# Side-chain chemistry of a minibinder for the putative toxin Doc

The binding site on the putative toxin Doc from Sphingomonas poses a problem of mixed chemistry. Acidic side chains lie beside aliphatic ones on its helices, while nearby strands and loops present an arginine, more nonpolar surface and exposed backbone. A binder must cover the hydrophobic parts without leaving polar groups stripped of water and unpaired.

Target sequence: MVAEPIWLSADDVREIHDDQIAVFGGLPGEKDFGLIESAVHAPVNLYLYQGESDVLRLGVHLCHALVRNHGFLDGNKRTAAVAMIEFVAINGYLLMVPDDDAEQPILGRWVEAITAGDLSEAQLYARLAGFMRAIAG

Starting minibinder, 75 residues: MKYESLEEIVEEFEEPSYDVYEKRKRYRGSGGDEEDKSVYIRAVRKFLKVLPPLWNRDPAVAEEFVDKLAELMNQ

A model of the two together, with the target as the first chain:
């Protein structure tokens, strides 16, 4: 029996966003908190109704929902990336994406690509899977 | 970060690792208590903030501390 994942709440994501704005700047606040609530339920629905139990697949789905819904005034992409990392971590995995020598981190560029429709969830999953590391089993 | 040596960074990393372990154990032992869940999530967030500086400075040592966390989590 596969244990149900531990889910981030909309309040957890808001805390992540607050941290991102405090550290990196941008406008605080939400366009619509309901868009954040809807986004955090996306991976829950994928688990419950599509039978998806792969923690990274669920994390990618969360990330994509957060950027697609665009519920914050600024920092949606940064917040989505961090939320995905936190989600897999609370569920027993570290996502250890290396930094390259670019001014924008590689993960940030991948999240930008999925936002633009230039990268699918399956493609993002495939890129990230090799950087997953189990810490609880 | 108030310390400049690798040893001082490693010392700061060990406390967040143990905190994650303790808070996860408490949350799981509570049968899903919402306050314990929030405390666990925040411990993980703190741990995730410490790891990148260590990884950038000495990846081999960072791997060792990730292995230690995994050992703790699987007791």
């Amino acid at each position: 029996m596969v244990a149900e994942p531990i889910w981030l709440s909309a309040d957890d994501v808001r805390e992540i966003h607050d941290d991102q704005i405090a550290v990196f700047g941008g406008l605080p606040g939400e366009k619509d908190f309901g868009l954040i609530e809807s986004a955090v339920h996306a991976p829950v629905n994928l688990y419950l109704y599509q039978g998806e139990s792969d923690v990274l697949r669920l994390g990618v789905h969360l990330c994509h929902a957060l950027v697609r819904n665009h519920g914050f005034l600024d920092g949606n992409k940064r917040t989505a990336a961090v939320a995905m990392i936190e989600f897999v971590a609370i569920n027993g995995y570290l996502l250890m994406v290396p930094d390259d020598d670019a001014e924008q981190p590689i993960l940030g560029r991948w999240v930008e690509a999925i936002t633009a429709g230039d990268l699918s969830e399956a493609q993002l999953y495939a890129r990230l899977a090799g950087f997953m590391r189990a810490i609880a089993g | 970060m108030k310390y400049e040596s690798l040893e001082e960074i490693v010392e700061e990393f060990e406390e967040p690792s143990y905190d994650v372990y303790e808070k996860r154990k408490r949350y799981r032992g509570s049968g899903g208590d919402e306050e314990d869940k929030s405390v666990y999530i925040r411990a993980v967030r703190k741990f995730l903030k410490v790891l990148p500086p260590l990884w950038n400075r000495d990846p081999a040592v960072a791997e060792e501390f990730v292995d230690k966390l995994a050992e703790l989590m699987n007791q």

All structures here, and all effects of changes on binding, are computed rather than measured.

At the start, binder helix 2 lays Ile41, Val44 and Leu48 across a patch that includes target Leu8, Ile85, Ala89 and Ile90, while its Arg42, Arg45 and Lys49 pair with carboxylates. Helix 3 follows the target's tail from Arg133 to Gly137. Each trial alters the parent, the best design so far, and is compared with it.

## Trial 1: L48F, E63L, N74Y

L48F, E63L and N74Y together are strongly disfavored by the calculation. In the parent, Leu48 rests on target Ile85, Glu86 and Ala89, Glu63 pairs with target Arg133, and Asn74 hydrogen-bonds to the tail's backbone. The variant cannot be placed reliably, so crowding by the new rings remains a conjecture.

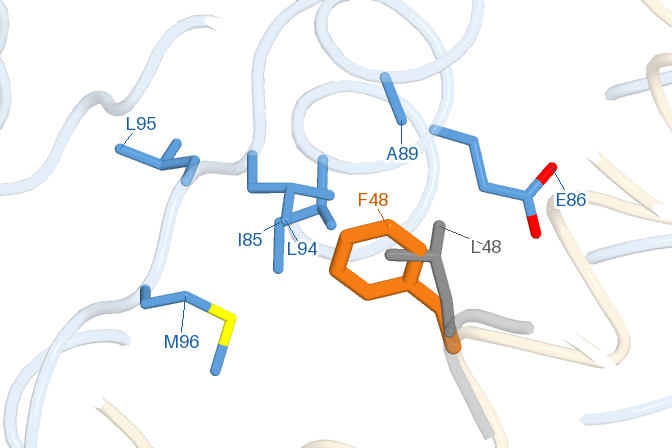
L48F beside target Ile85, Glu86 and Ala89, with the old side chain gray, the new one orange and target residues blue. In every panel, a dashed line is a polar contact in that particular model; a bond that most other predictions lack is treated as absent in the text.

## Trial 2: E63Y, A70I, N74A

With E63Y, A70I and N74A, the design is predicted to bind worse. On helix 3, Tyr63 only grazes target Arg133, Ile70 keeps the existing contact with target Ile135, and Ala74 gives up the backbone hydrogen bonds. Added nonpolar surface apparently does not repay the lost polar interactions.

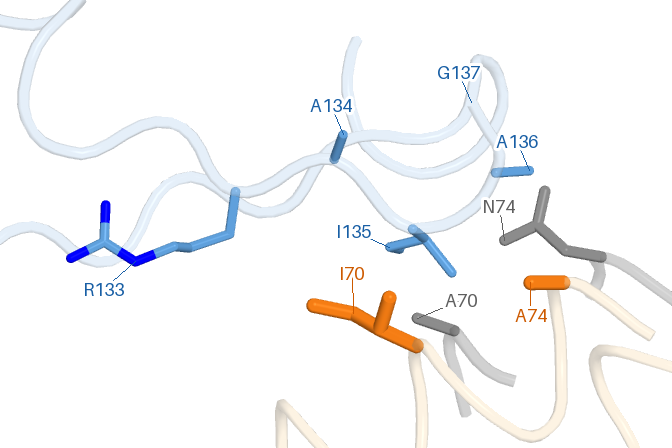
A70I and N74A along target Arg133 to Gly137.

## Trial 3: S38K, E63D, M73L

S38K, E63D and M73L yield what is expected to be a stronger binder, which becomes the parent. Where Ser38 has no steady partner, Lys38 hydrogen-bonds to target Ser9 and pairs with target Asp12. Binder Asp63 keeps the salt bridge to target Arg133 and adds a backbone hydrogen bond, while Leu73 covers target Ile135 as well as Ala136. Any of these may contribute.

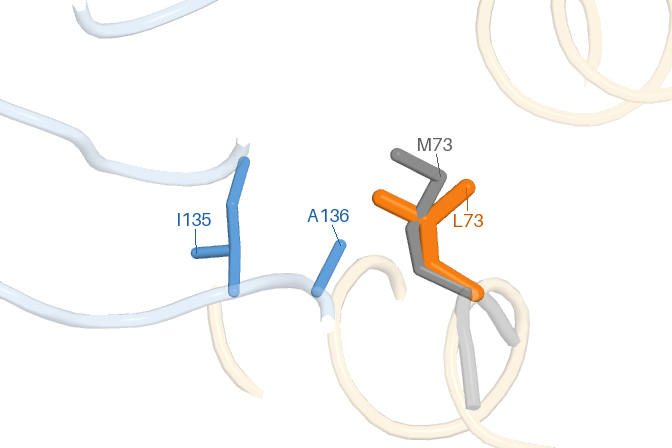
M73L beside target Ile135 and Ala136.

## Trial 4: K37R, V66S, N74Q

The calculation disfavors K37R, V66S and N74Q. Binder Arg37 exchanges packing against target Ile6 for a salt bridge to Asp12. On helix 3, Ser66 loses target Leu94, Gln74 loses the backbone hydrogen bonds, and Asp67 parts from target Arg133. This loosening probably outweighs the new ion pair.

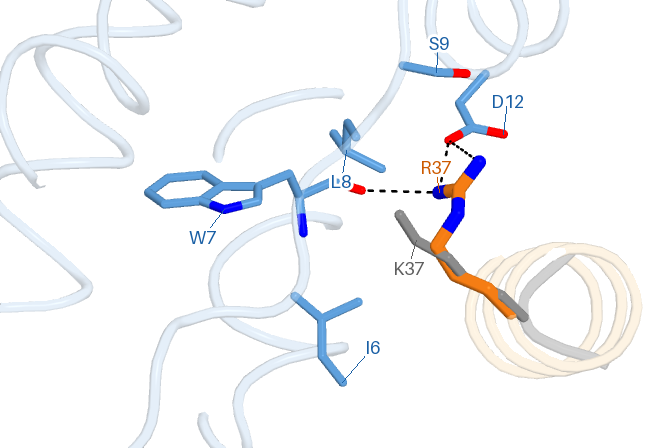
K37R near target Ile6, Trp7 and Asp12.

## Trial 5: K38F, A70R, L73K

K38F, A70R and L73K make predicted binding much worse. Binder Phe38 cannot keep lysine's bonds to target Ser9 and Asp12. Arg70 finds the backbone of target Ala134, but neither it nor Lys73 retains close packing against target Ile135, a surface that seems ill suited to long, charged side chains.

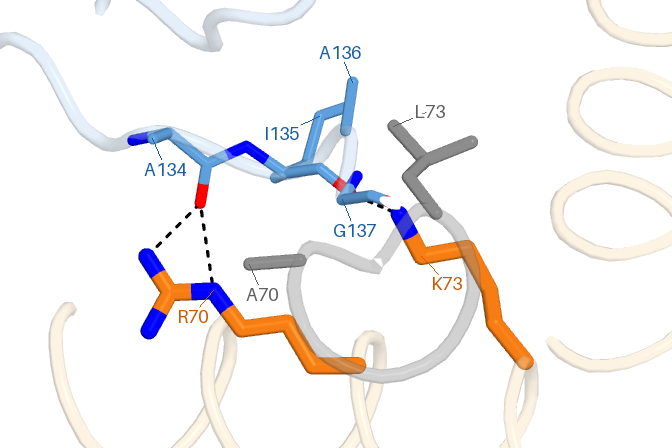
L73K and A70R near target Ala134 to Gly137, with the old binder laid onto the new pose.

## Trial 6: R45H, D63Q, V66E

A design carrying R45H, D63Q and V66E is expected to be a far weaker binder. Arg45 forms salt bridges with target Glu15 and Glu86; His45 instead hydrogen-bonds to Glu86 and touches target Ile16. The binder shifts, its Glu66 leaves target Leu94, and its salt bridges to target Arg133 disappear. Both helices appear to suffer.

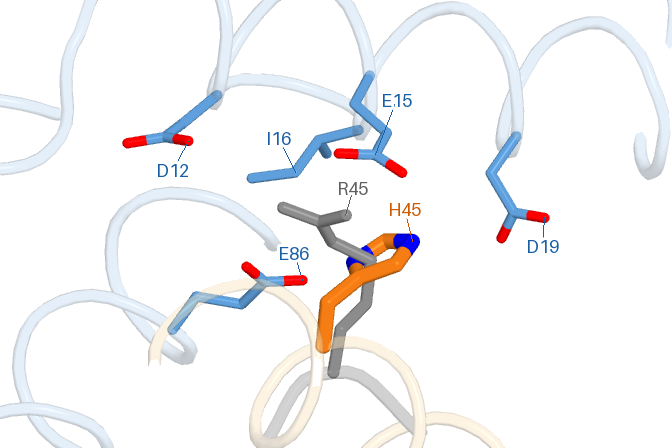
R45H among target Glu15, Ile16 and Glu86.

## Trial 7: L48V, K49R, N74V

Weaker binding is predicted for L48V, K49R and N74V. The shorter Val48 keeps target Ile85 but no longer reaches Glu86 or Ala89. Binder Arg49, though still positive, loses the salt bridge to target Asp19, and Val74 has no amide to offer the tail.

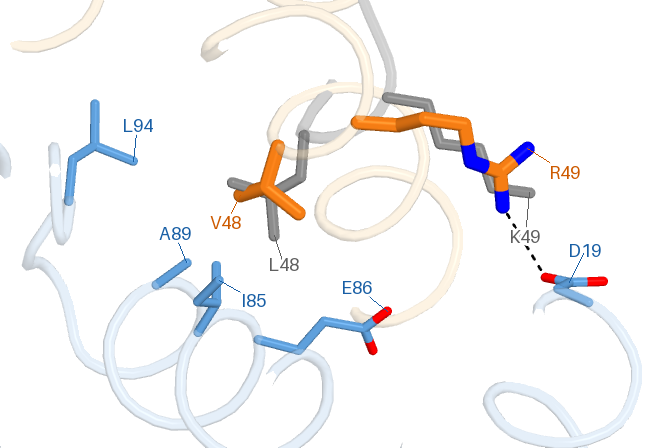
L48V and K49R near target Asp19, Ile85, Glu86 and Ala89.

## Trial 8: I41V, W55M, A70S

I41V, W55M and A70S leave predicted binding about the same, and the parent is retained. Binder Val41 keeps target Ile90 but loses Leu8 and Asp12; Met55 keeps target Met96 but loses Pro98. Ser70 adds a hydrogen bond to the backbone of target Ile135. These effects may cancel, or each may be small.

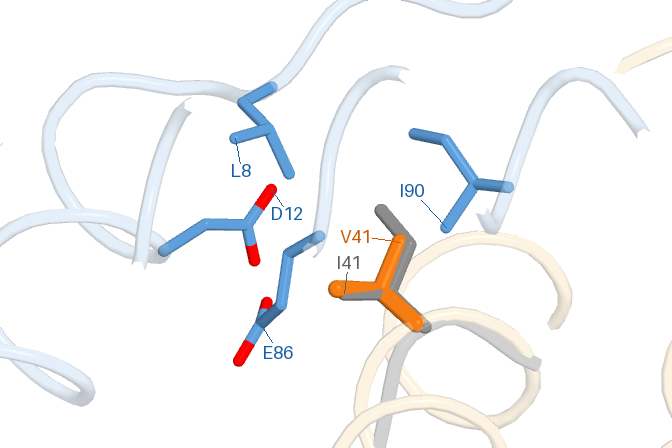
I41V beside target Leu8, Asp12 and Ile90.

## Trial 9: I41Q, L48F, L69V

The calculation weighs heavily against I41Q, L48F and L69V. The parent's Ile41 and Leu48 lie on the hydrophobic patch, whereas its Leu69 only brushes target Ile135. A polar amide and a bulky ring plausibly disturb the patch, but no dependable complex emerges to show it.

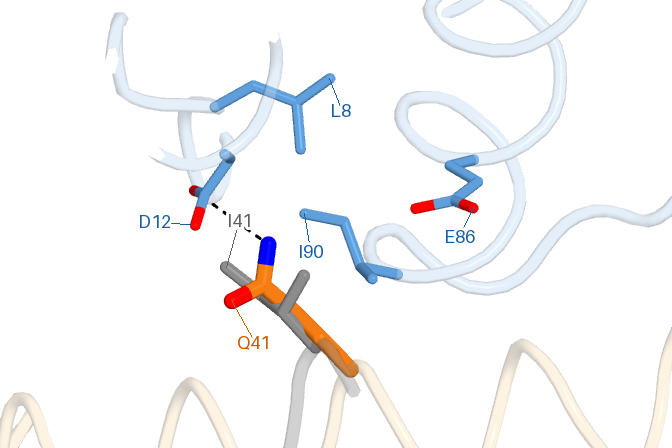
I41Q near target Leu8, Asp12 and Ile90.

## Trial 10: R24K, Y40F, L48A

With R24K, Y40F and L48A, binding is predicted to be far worse. Binder Arg24 is peripheral, but Tyr40 hydrogen-bonds to the backbone of target Ile90. Phenylalanine lacks its hydroxyl, and alanine removes most of the Leu48 side chain. Both losses could matter, although the variant's placement is uncertain.

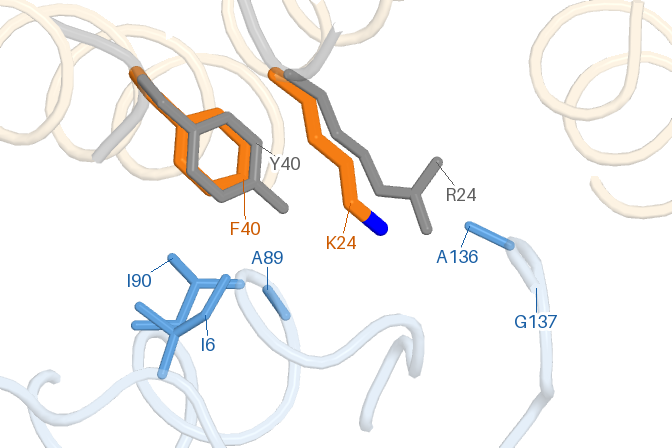
Y40F and R24K near target Ile6, Ile90, Ala136 and Gly137.

## Trial 11: K37F, R45H, N74Q

K37F, R45H and N74Q are sharply disfavored by the calculation. In the parent, Lys37 lies against target Ile6 and bonds to the backbone of target Trp7, Arg45 pairs with glutamates, and Asn74 holds the tail. Polar anchors may thus be lost across the site, though there is no trustworthy pose to inspect.

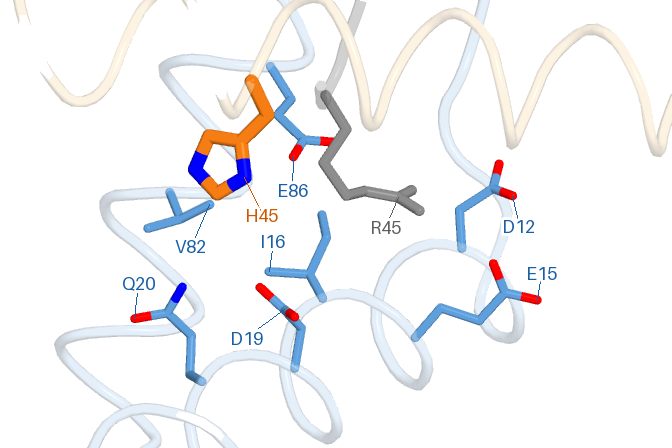
R45H near target Glu15, Asp19 and Glu86.

## Trial 12: V44I, R45Y, D63I

A much weaker binder is expected from V44I, R45Y and D63I. These changes enlarge the side chain facing target Ala89 and Ile90 and remove charges that pair with target Glu15, Glu86 and Arg133. Lost charge complementarity is a reasonable guess, but the modelled complex is too uncertain to confirm it.

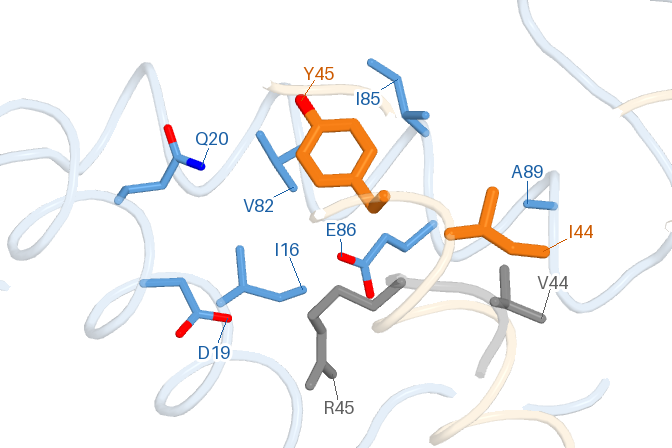
R45Y and V44I near target Ile16, Glu86 and Ala89.

## Trial 13: E15K, N56R, A70S

E15K, N56R and A70S are favored by the calculation, and all pass into the new parent. Unlike Asn56, binder Arg56 reaches target Asp99 to form a salt bridge. Ser70 again bonds to the backbone of target Ile135 while preserving the packing there. Binder Lys15, on helix 1, makes no lasting contact, though its charge may suit an acidic target. Since A70S also appears in the neutral trial 8, Arg56 is an attractive explanation, but it is not isolated.

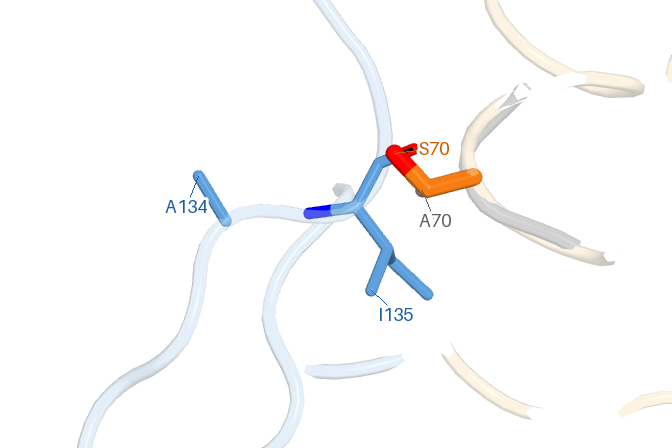
A70S beside target Ala134 and Ile135.

## Trial 14: K37R, I41V, W55M

The calculation is roughly indifferent to K37R, I41V and W55M, which are not kept. Binder Arg37 gains bonds to target Ser9 and Asp12, but neighboring Lys38 loses its own bridge to Asp12, suggesting a mere exchange of partners. Val41 still touches target Leu8 and Ile90, and Met55 still meets target Met96.

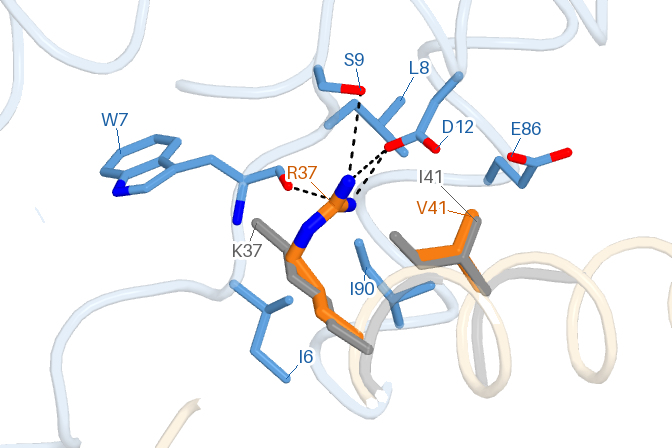
K37R and I41V near target Leu8, Ser9, Asp12 and Ile90.

## Trial 15: L48I, L51G, V66P

The variant with L48I, L51G and V66P is predicted to bind much worse. Binder Ile48 misses target Ala89, Gly51 gives up light contact with target Leu94 and Met96, and Pro66 trades target Leu94 for Met96. Helix 3 also loses packing against target Ile135. Glycine and proline tend to destabilize helices, so the fold itself may suffer.

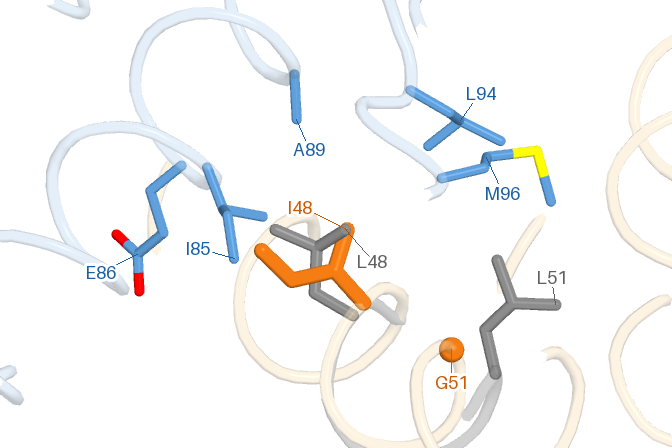
L48I and L51G near target Ile85, Ala89, Leu94 and Met96.

## Trial 16: R28D, V44L, S70R

R28D, V44L and S70R are expected to weaken binding. Binder Leu44 still meets target Ala89 and Ile90, but nearby Tyr40, Ile41 and Leu48 each lose an interaction with that pair, as though the larger residue props helix 2 away. Arg70 forfeits the hydrogen bond to target Ile135. Binder position 28 makes no stable contact in either form.

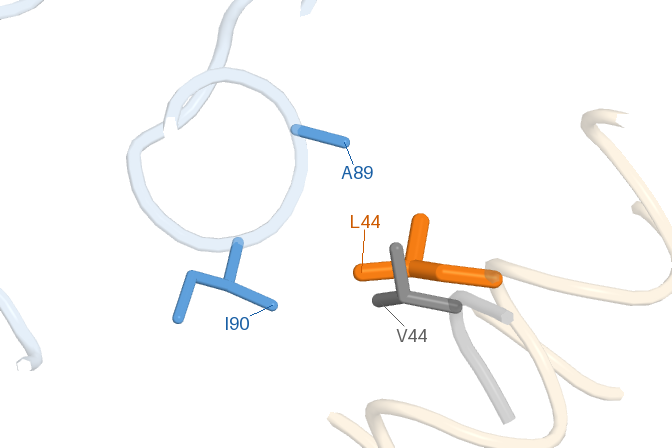
V44L against target Ala89 and Ile90.

## Trial 17: R45S, R56H, S70V

For R45S, R56H and S70V, the prediction is poorer binding. Binder Ser45 offers only a hydrogen bond to target Glu86 in place of arginine's salt bridges, His56 loses target Asp99, and Val70 touches target Ile135 without bonding to its backbone. The cost may be shared among these polar losses.

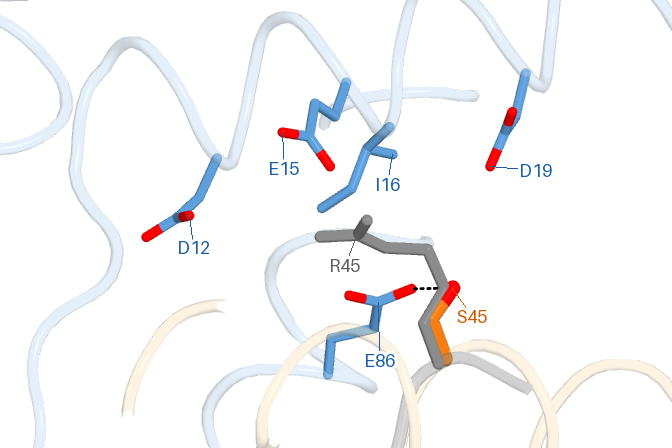
R45S near target Glu15 and Glu86.

## Trial 18: Y27F, Y40I, L48E

Y27F, Y40I and L48E are heavily disfavored by the calculation. The parent's Tyr27 and Tyr40 lie against target Ile6 and Ile90, respectively. Glu48 would put a carboxylate on nonpolar surface beside target Glu86, inviting desolvation costs and repulsion. This is chemical reasoning only, since no convincing pose is found.

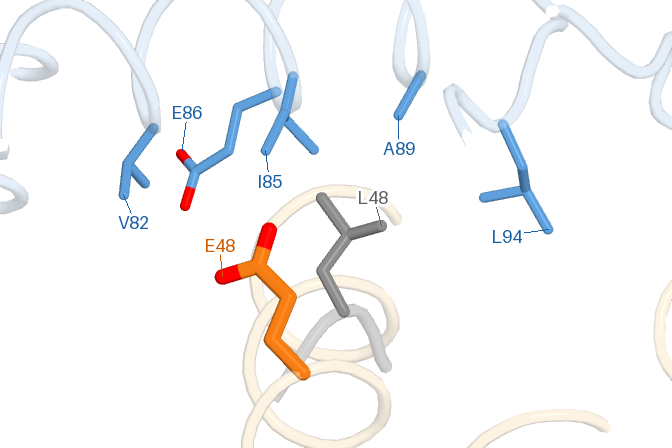
L48E beside target Ile85, Glu86 and Ala89.

## Trial 19: Y27F, L48A, D67N

With Y27F, L48A and D67N, the design is expected to be a weaker binder. Phe27 preserves the contact with target Ile6, but binder Ala48 no longer engages the patch, and Asn67 reduces a salt bridge with target Arg133 to a hydrogen bond. The latter two changes are the likelier causes.

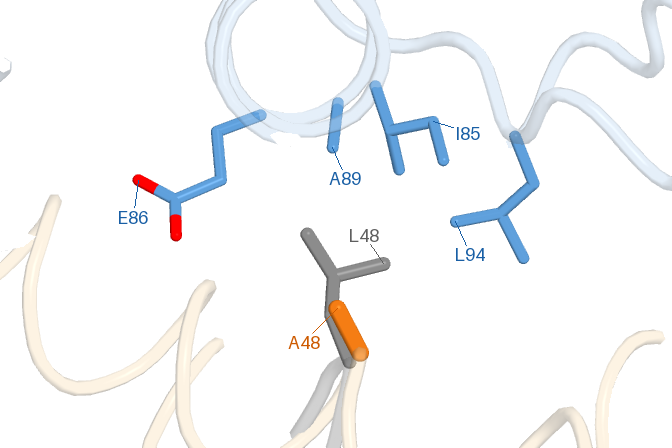
L48A near target Ile85, Glu86 and Ala89.

## The final design and what the target wants

The best design is that of trial 13. It carries E15K, S38K, N56R, E63D, A70S and M73L, has a confidently modelled interface, and is predicted to bind better than the start.

Final sequence: MKYESLEEIVEEFEKPSYDVYEKRKRYRGSGGDEEDKKVYIRAVRKFLKVLPPLWRRDPAVADEFVDKLSELLNQ

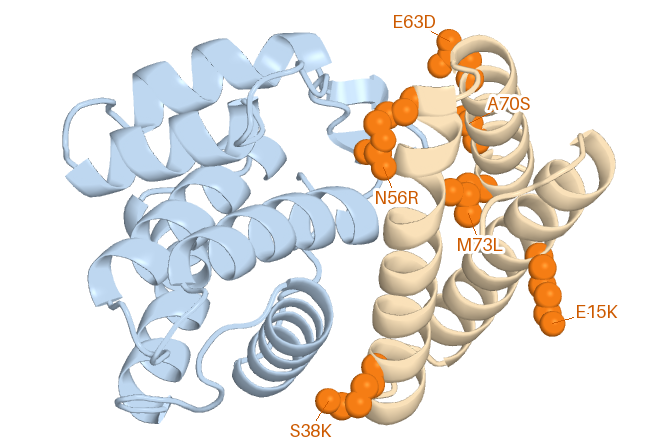
The final complex, with the target pale blue, the binder pale orange and side chains that differ from the start as orange spheres.

Because changes come in groups, preferences at single positions are inferences. The predictions favor a closely fitted aliphatic center on binder helix 2, with Leu48, Val44 and isoleucine or valine at 41. Every variant replacing Leu48 or enlarging Val44 fares worse. Binder Tyr40, Phe47 and Val66 extend the packing over target Ile90 and Leu94, and either tryptophan or methionine at 55 can cover target Met96.

Around this center, the predictions favor complementary charge: basic residues at binder positions 38, 42, 45, 49 and 56 for the target's carboxylates, and acidic ones at 63 and 67 for its Arg133. The target's exposed backbone is met by hydrogen bonds from binder Lys37, Tyr40, Ser70 and Asn74, with Leu73 resting against the tail.

The calculation disfavors designs that remove these salt bridges, put charged or polar groups in the nonpolar center, place bulky residues at 70, replace Asn74, or introduce glycine and proline into the binding helices.